Substitutions in a minibinder against the hemin import protein HmuV

The target is the hemin import ATP-binding protein HmuV, from Gammaproteobacteria.

Target sequence: MTLRAENISLHLSGFDLLRNVTVQVEAGKVTAIVGPNGAGKSSLLRVLTGELAPTKGSISFNQRDLNDWPVQQRAQMLAVLPQHSLLNFPFTANEVVALGRIPHQTGTLKDAEIIDQALKLVDAEYLQKRFYTQMSGGEKQRVQLARVLAQVWLPCAAGEQILVLDEPTAAFDLAHQQLTLEIVRQLAEKGVGVVMVLHDLNLAARCADKLVVFDGGLVAAQGTPEEVLSEQLIDQVFGVKAMIARHPVTNKPLVIT

Starting binder sequence: SKPLRKLLFKIIKMFLMPPEEAKKEYEEVKKEAEEIFGGRELTEEEMDELFKMADKIGREVIR

A model of the two together, with the target as the first chain:
């Protein structure tokens, strides 16, 4: 497994945010993390990425303890799109995306090509020279998505690559939500592992090879969307009555409330 | 400014370097900062503020 949390517990400020959690992210697969608010999803991502140290358990990345990697090599293989960027300095979109190339030594010409291609991919080419601080929330998020794509654009000889996305579609209209899921599938097809937090069960069922359902700091279920999504699970975890159907085009599970 | 944005990139790259390499780069960054800020030597406090700004920006990549 490319990124593994094993028997992770996290105790902060008197609360058990994660309780003996085991989760694995595989290169070439899309893993979606779903669950009600406050269930522990963002805390898991912070532990997986090394932002927070777990109280118990271990994180391995490419068969090595996460913290044993040199910082530069790890940054070539592990890219993180946080839920909220704290960037408030007036870089242009090109410069924001260029931050993703900092861990690499690919030269000015190659990096410029990657930056341009990443902006085109997320439908943000028109923002190239606009200052980030003057963009809408959705425009900022697409530029930030381009940054993390640029960070893992080329394969790394040291190991497999993982992209971590915390609610990447929250600020997007339907068209950009669909674009984002298509990009994620294309990355997985190229061997990049993707783990992402999503709030919409139908988006998760559509794009993910594996669902991890969180509730109360625990993994309530995990497996394929077909194995995991049931009327009983949705009632128990989300507290709503639902019917499970098949999407008429994709044949994926469709949650109807 | 564009020169300041370029300087911030150099500082962020320093956070990925081994300590010995970063020490050499610090002197180059200091000279470049002096040129940007009117040709005078920056105080320790001014350099610290510049590095805090770069750290805040670079945290999204260095995780």
């Amino acid at each position: 497994m490319t990124l593994r949390a094993e028997n992770i517990s996290l105790h902060l400020s008197g609360f058990d945010l994660l309780r003996n959690v085991t989760v694995q992210v595989e290169a070439g697969k899309v893993t979606a993390i779903v669950g009600p608010n406050g269930a522990g999803k963002s805390s898991l991502l912070r532990v997986l990425t090394g932002e927070l140290a777990p109280t118990k358990g271990s994180i391995s990345f490419n068969q090595r303890d996460l913290n044993d990697w040199p910082v530069q090599q790890r940054a070539q293989m592990l890219a993180v799109l946080p839920q909220h960027s704290l960037l408030n300095f007036p870089f242009t979109a090109n410069e924001v995306v260029a931050l993703g190339r900092i861990p690499h030594q690919t030269g000015t010409l190659k990096d410029a090509e990657i930056i341009d291609q990443a902006l085109k991919l997320v439908d943000a080419e028109y923002l190239q020279k606009r200052f980030y601080t003057q963009m809408s929330g959705g425009e900022k998020q697409r530029v930030q998505l381009a940054r993390v794509l640029a960070q893992v654009w080329l394969p790394c000889a040291a190991g497999e690559q993982i992209l971590v996305l915390d609610e990447p579609t929250a600020a997007f209209d339907l068209a950009h939500q669909q674009l984002t899921l298509e990009i994620v599938r294309q990355l997985a097809e190229k061997g990049v592992g993707v783990v992402m937090v999503l709030h919409d069960l139908n988006l998760a069922a559509r794009c993910a090879d594996k669902l991890v359902v969180f509730d109360g700091g625990l993994v309530a279920a995990q497996g394929t969307p077909e194995e995991v999504l049931s009327e009983q699970l949705i009632d128990q975890v989300f507290g709503v009555k639902a019917m499970i159907a098949r999407h008429p085009v994709t044949n994926k599970p469709l949650v109807i409330t | 400014s564009k020169p300041l944005r370029k300087l911030l990139f150099k500082i962020i790259k320093m956070f990925l370097m081994p300590p010995e390499e970063a020490k050499k780069e610090y002197e180059e960054v200091k000279k470049e900062a002096e040129e940007i800020f009117g040709g005078r030597e920056l105080t320790e406090e001014e350099m610290d503020e510049l590095f805090k700004m770069a750290d805040k920006i670079g945290r999204e990549v260095i995780r």

Every verdict on binding below, like every structure, comes from computation rather than measurement.

1. F9->H + R63->E is predicted to diminish binding severely relative to the parent sequence, meaning the best binder so far, here the starting one. In the parent, F9 on binder helix 1 lies against target F91, E95, A98, L99 and I102, while the terminal R63 forms a salt bridge with target E51. The model cannot place the mutant reliably. A polar ring on a largely hydrophobic patch and a reversed charge near E51 are both plausible causes, and the mutant is discarded.

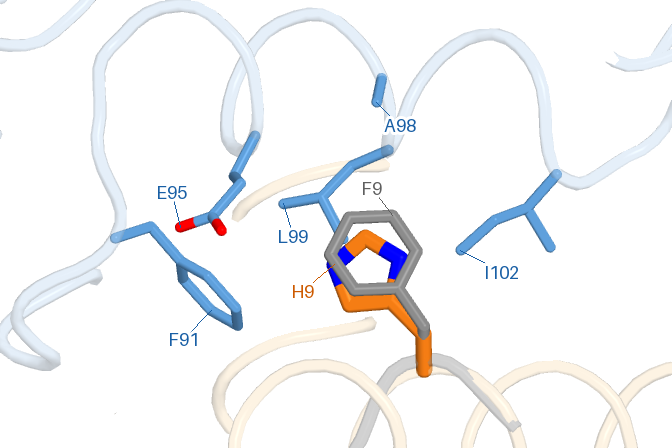
F9->H, laid onto the parent's pose, beside target F91, E95, A98, L99 and I102, with the old side chain gray, the new one orange and target residues blue. Only one of the repeated predictions is pictured each time, with dashes for its possible hydrogen bonds; only those that persist from model to model count as bonds in the text.

2. I12->T + L16->P scores far below the parent sequence and is dropped. Both positions lie on binder helix 1, where I12 touches target I102 and L16 covers target V71, Q72, I102 and P103. No dependable binding mode emerges for the mutant. Threonine offers less hydrophobic surface and proline interrupts helical hydrogen bonding, so either could undermine this end of the helix.

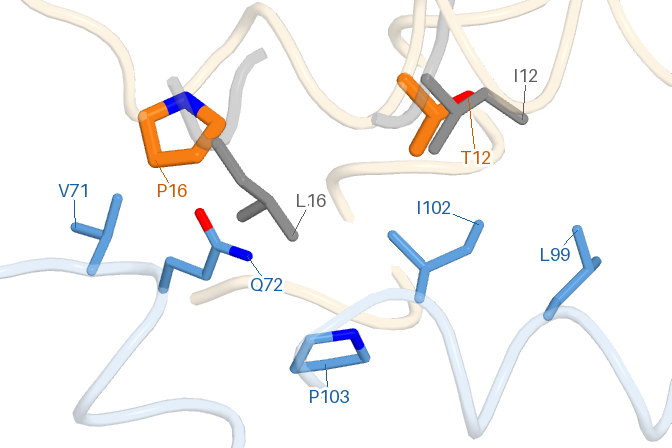
L16->P and I12->T near target V71, Q72, L99, I102 and P103.

3. F9->I + K56->H is less likely to bind, by the model, and the parent sequence stays. Of the target residues that F9 reaches, I9 retains only F91. Position 56, on binder helix 3, merely grazes the target as either lysine or histidine. Elsewhere on that helix, I57 loses target L99, and backbone hydrogen bonds to target R147 and Q151 disappear, although E60 and V61 gain some packing. The shorter, branched isoleucine probably fills the ring's space poorly, but its effect is not isolated.

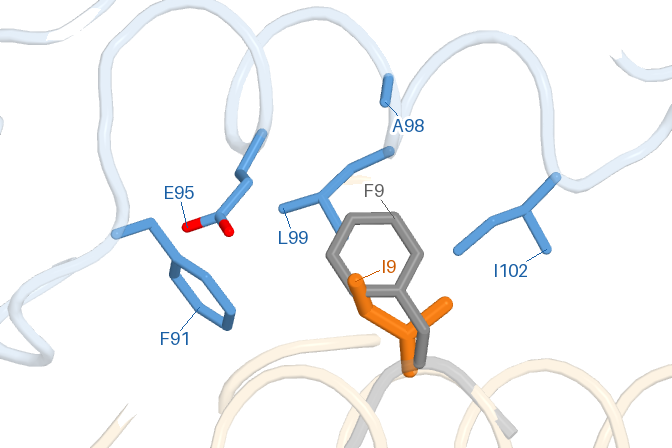
F9->I with target F91, E95, A98, L99 and I102.

4. E60->W is predicted to be neutral and is not adopted. On binder helix 3, E60 makes a salt bridge with target R147 and hydrogen bonds to target S85 and the L86 backbone. Tryptophan gives these up and lies against target S85, L87, L99, Q144 and R147, keeping a backbone hydrogen bond to R147, while binder I57 loses target F89. The broader packing may offset the lost polar contacts, suggesting that a negative charge is dispensable here.

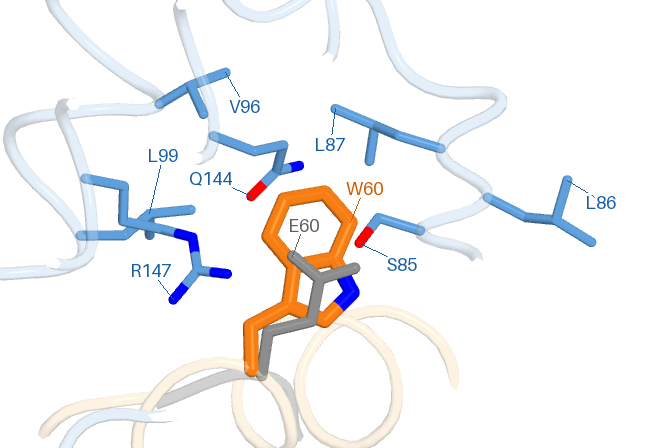
E60->W among target S85, L86, L87, L99, Q144 and R147.

5. F9->W + L16->M is predicted to destabilize the complex greatly, so the parent sequence is retained. W9 still meets target A98, L99 and I102 but no longer F91 or E95, and M16 keeps the leucine's partners except target V71. Binder K13 also loses target I102, while binder I62 picks up V71. The larger indole may sit poorly where phenylalanine fits, though this pair alone cannot assign the cause.

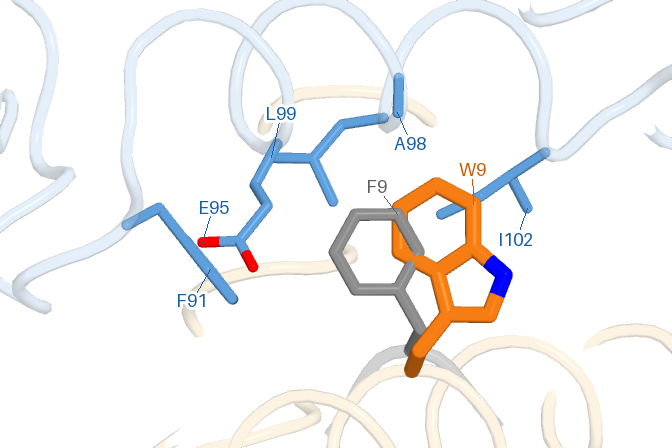
F9->W beside target F91, E95, A98, L99 and I102.

6. R5->I + E27->D is predicted to boost binding and becomes the parent sequence. On binder helix 1, I5 touches the same target residues as the arginine, F89, F91 and E95, without the salt bridge to E95. Position 27, on binder helix 2, has no persistent target contact before or after. Binder F9 and E60 lose packing with target E95 and S85, respectively. A compact hydrophobic side chain may suit the two target phenylalanines better than a charged one, although a contribution from D27 cannot be excluded.

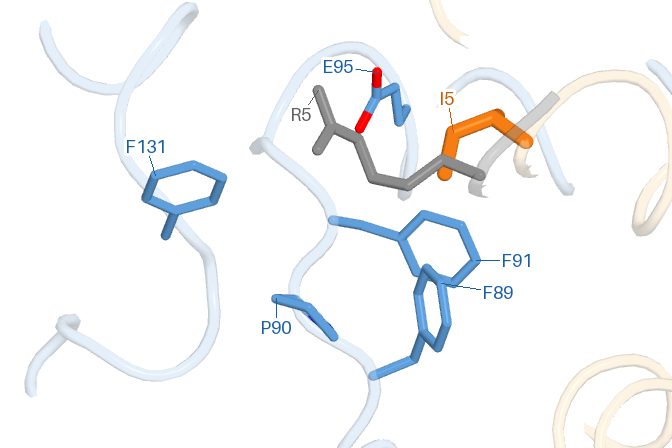
R5->I next to target F89, P90, F91, E95 and F131.

7. L16->M scores level with the new parent sequence and is not kept. Methionine preserves the contacts with target Q72, I102 and P103 and adds V71. This end of binder helix 1 appears to accept either hydrophobic side chain, which points toward W9 as the liability in mutant 5, albeit on a slightly different parent.

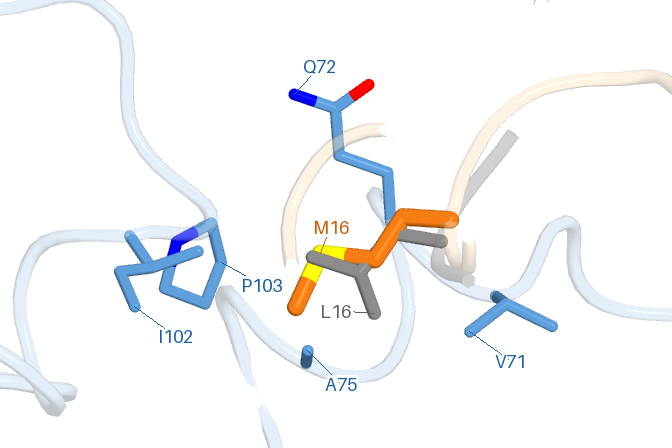
L16->M against target V71, Q72, A75, I102 and P103.

8. A54->F + E60->K is predicted to be strongly deleterious and is set aside. In the parent, A54 on binder helix 3 makes no lasting target contact, whereas E60 pairs with target R147 and hydrogen bonds to target S85. The mutant's position on the target is uncertain. Since tryptophan is tolerated at 60, loss of the salt bridge alone is an unlikely explanation. Lysine may be repelled by R147, or the bulky F54 may disturb the binder's own fold.

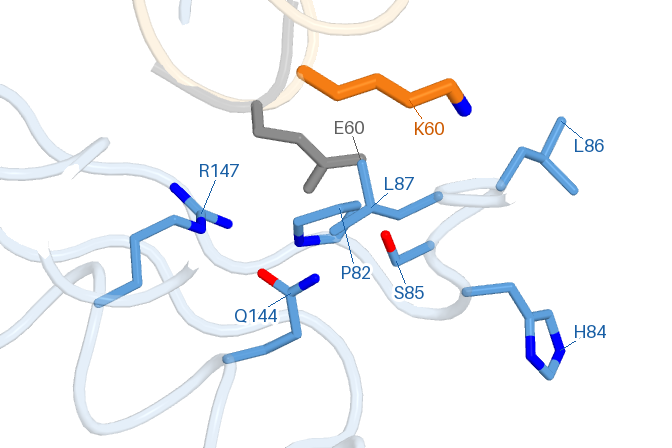
E60->K near target H84, S85, L86, L87, Q144 and R147.

9. K2->I + I57->A scores below the parent sequence, which stands. Position 2, at the start of binder helix 1, stays clear of the target. On helix 3, I57 spans target L87, F89, F91 and L99, but alanine reaches only F91, and the salt bridge from binder E60 to target R147 also lapses. The likeliest reading is that a methyl group leaves this hydrophobic cluster underfilled.

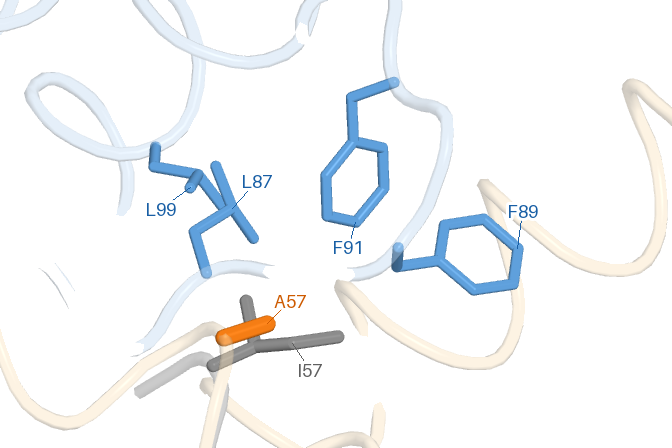
I57->A facing target L87, F89, F91 and L99.

10. R63->P leaves predicted binding essentially unchanged and is not carried forward. In this parent, the binder's terminal arginine only skims target T49, E51, R74 and V80. Proline settles against target R74, A75 and L78 and makes a backbone hydrogen bond to R74. These added contacts bring no evident benefit, suggesting that the terminus contributes little.

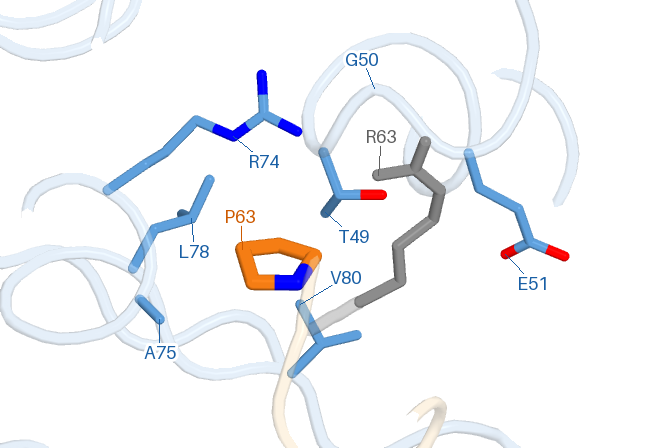
R63->P near target E51, R74, A75, L78 and V80.

11. L8->A + R63->A is much less likely to bind, by the model, and is rejected. In the parent, L8 on binder helix 1 rests against target F89, and R63 is peripheral. The mutant yields no trustworthy arrangement of the complex. Because proline can replace R63, suspicion falls mainly on A8, which may be too small to cover F89 or to support the binder's helices.

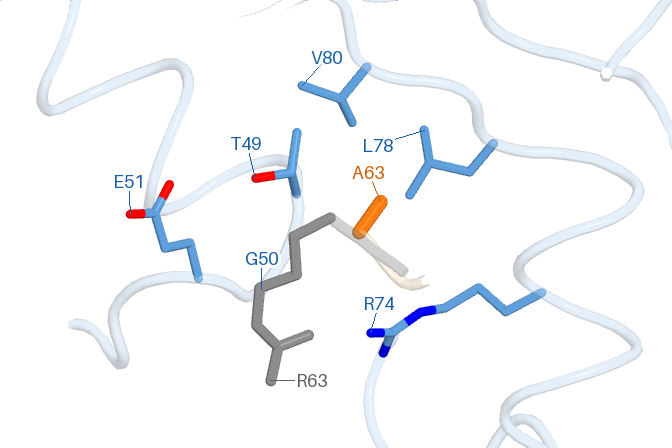
R63->A near target T49, G50, E51, R74, L78 and V80.

12. I5->V + L8->M is predicted to be neutral, so I5 and L8 remain. V5 keeps target F91 and E95 but falls short of F89, while M8 maintains the leucine's contact with F89. This stretch of binder helix 1 seems to tolerate modest changes of shape when both side chains stay hydrophobic.

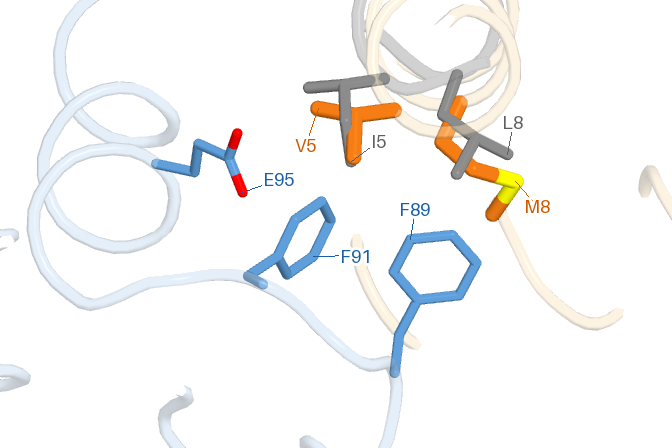
I5->V and L8->M beside target F89, F91 and E95.

13. V61->A is predicted to stabilize the complex and joins the parent sequence. Near the end of binder helix 3, V61 touches target L99 and P103 and makes a backbone hydrogen bond to target Q151. Alanine keeps L99, trades P103 for R147 and moves the hydrogen bond to R147. Binder I62 now reaches target I102 and P103, and binder E60 gains packing with target L86 while losing its salt bridge and backbone hydrogen bond to R147. The smaller side chain, which also favors helix formation, probably lets the helix end settle more comfortably against the target.

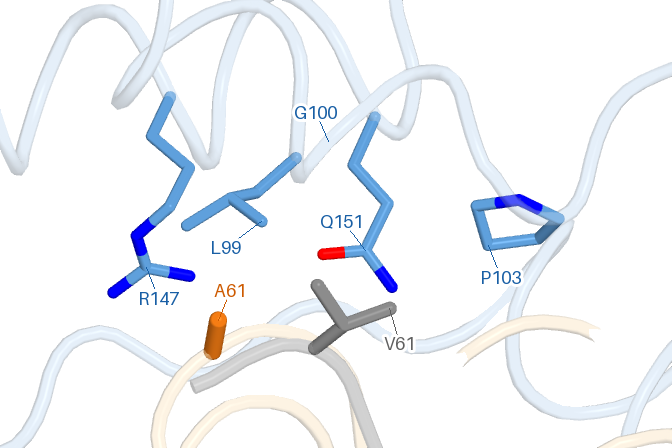
V61->A among target L99, G100, P103, R147 and Q151.

14. F15->M is predicted to diminish binding relative to this updated parent sequence and is not retained. F15, on binder helix 1, only brushes target V71, and methionine makes no consistent contact. Farther away, binder I62 loses target Q151 and binder R63 loses V71. Direct contacts at 15 hardly explain the result, so the ring may act indirectly by supporting the binder's shape.

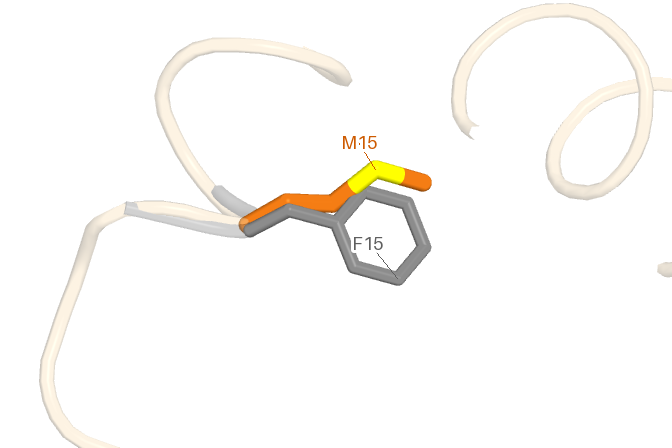
F15->M, with no target residue near enough to be drawn.

15. L8->E + F9->V scores far below the parent sequence and is abandoned. In the parent, these neighbors on binder helix 1 cover target F89 and the A98, L99 and I102 patch, respectively. The model finds no convincing placement for the mutant. A carboxylate beside F89 and a short valine in place of the ring are both likely to be unfavorable, and their effects cannot be separated.

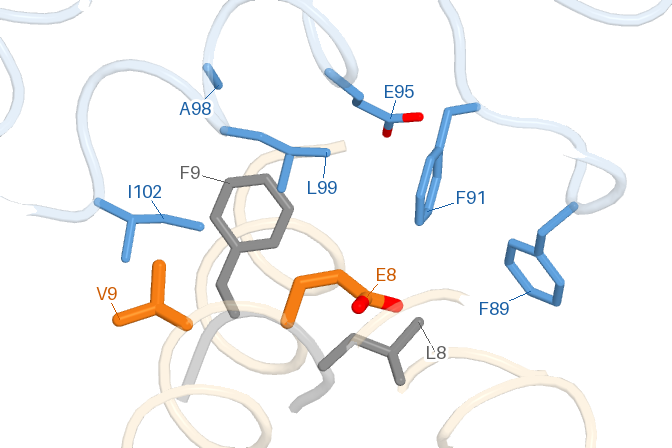
F9->V and L8->E with target F89, F91, E95, A98, L99 and I102.

16. I57->T + R63->N is predicted to destabilize the complex substantially, leaving the parent sequence in place. Like alanine earlier, threonine at binder position 57 keeps target F91 but loses L87, F89 and L99. N63 gives up the arginine's contact with target V71 and only skirts the surface, while binder M53 and I62 lose target F89 and Q151, respectively. A smaller, polar side chain in the hydrophobic cluster is the probable main cause, though N63 may contribute.

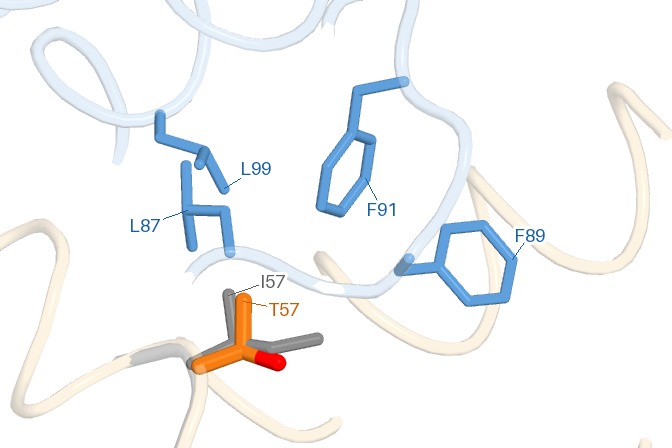
I57->T facing target L87, F89, F91 and L99.

17. F9->W is predicted to be severely deleterious and is discarded. Binder F9 rests on target A98, L99 and I102 in the parent sequence, whereas the tryptophan mutant cannot be positioned with any certainty. Here the substitution is isolated, supporting the reading of mutant 5. Being aromatic is apparently insufficient, and the indole is probably too large or wrongly shaped for the site.

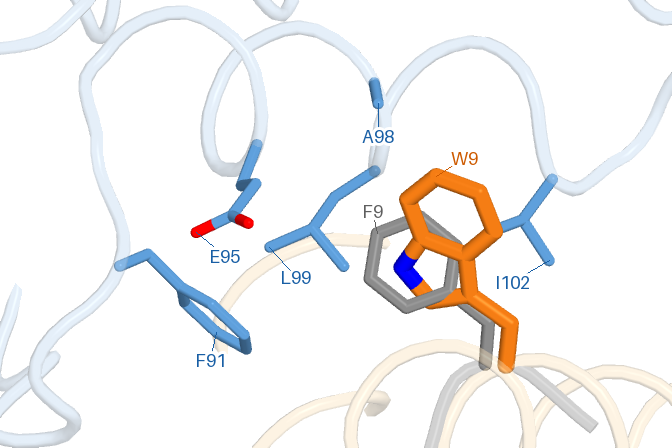
F9->W near target F91, E95, A98, L99 and I102.

The best design overall is mutant 13, which carries R5->I + E27->D + V61->A. It scores far above the starting binder, and its interface is modelled with confidence.

Final binder sequence: SKPLIKLLFKIIKMFLMPPEEAKKEYDEVKKEAEEIFGGRELTEEEMDELFKMADKIGREAIR

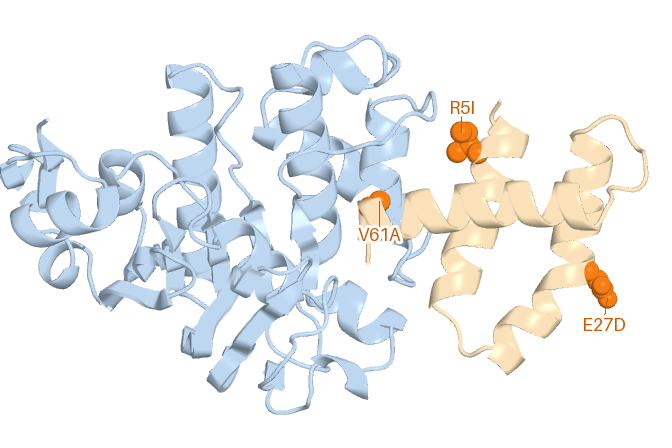
The whole final complex, with the target pale blue, the binder pale orange and the side chains that differ from the start as orange spheres.

Against HmuV, the predictions favor hydrophobic coverage of target L87, F89, F91, A98, L99, I102 and P103 by binder helices 1 and 3. They favor phenylalanine at binder position 9 and isoleucine at 57, since every mutant that replaces either fares worse. Hydrophobic side chains suit the rest of helix 1's contact face: isoleucine or valine at 5, leucine or methionine at 8 and 16, and isoleucine at 12, with phenylalanine preferred at the peripheral position 15. Position 61 does better with alanine than valine, with I62 then reaching target I102 and P103. Position 60 accepts glutamate or tryptophan, position 63 accepts arginine or proline, and the final model needs no salt bridge to target E51, E95 or R147. The clearest substitution to avoid is tryptophan at 9. On the less direct evidence of paired substitutions, the predictions also disfavor small or polar residues at 8, 9 and 57, polarity at 12, proline at 16, bulk at 54 and a positive charge facing target R147.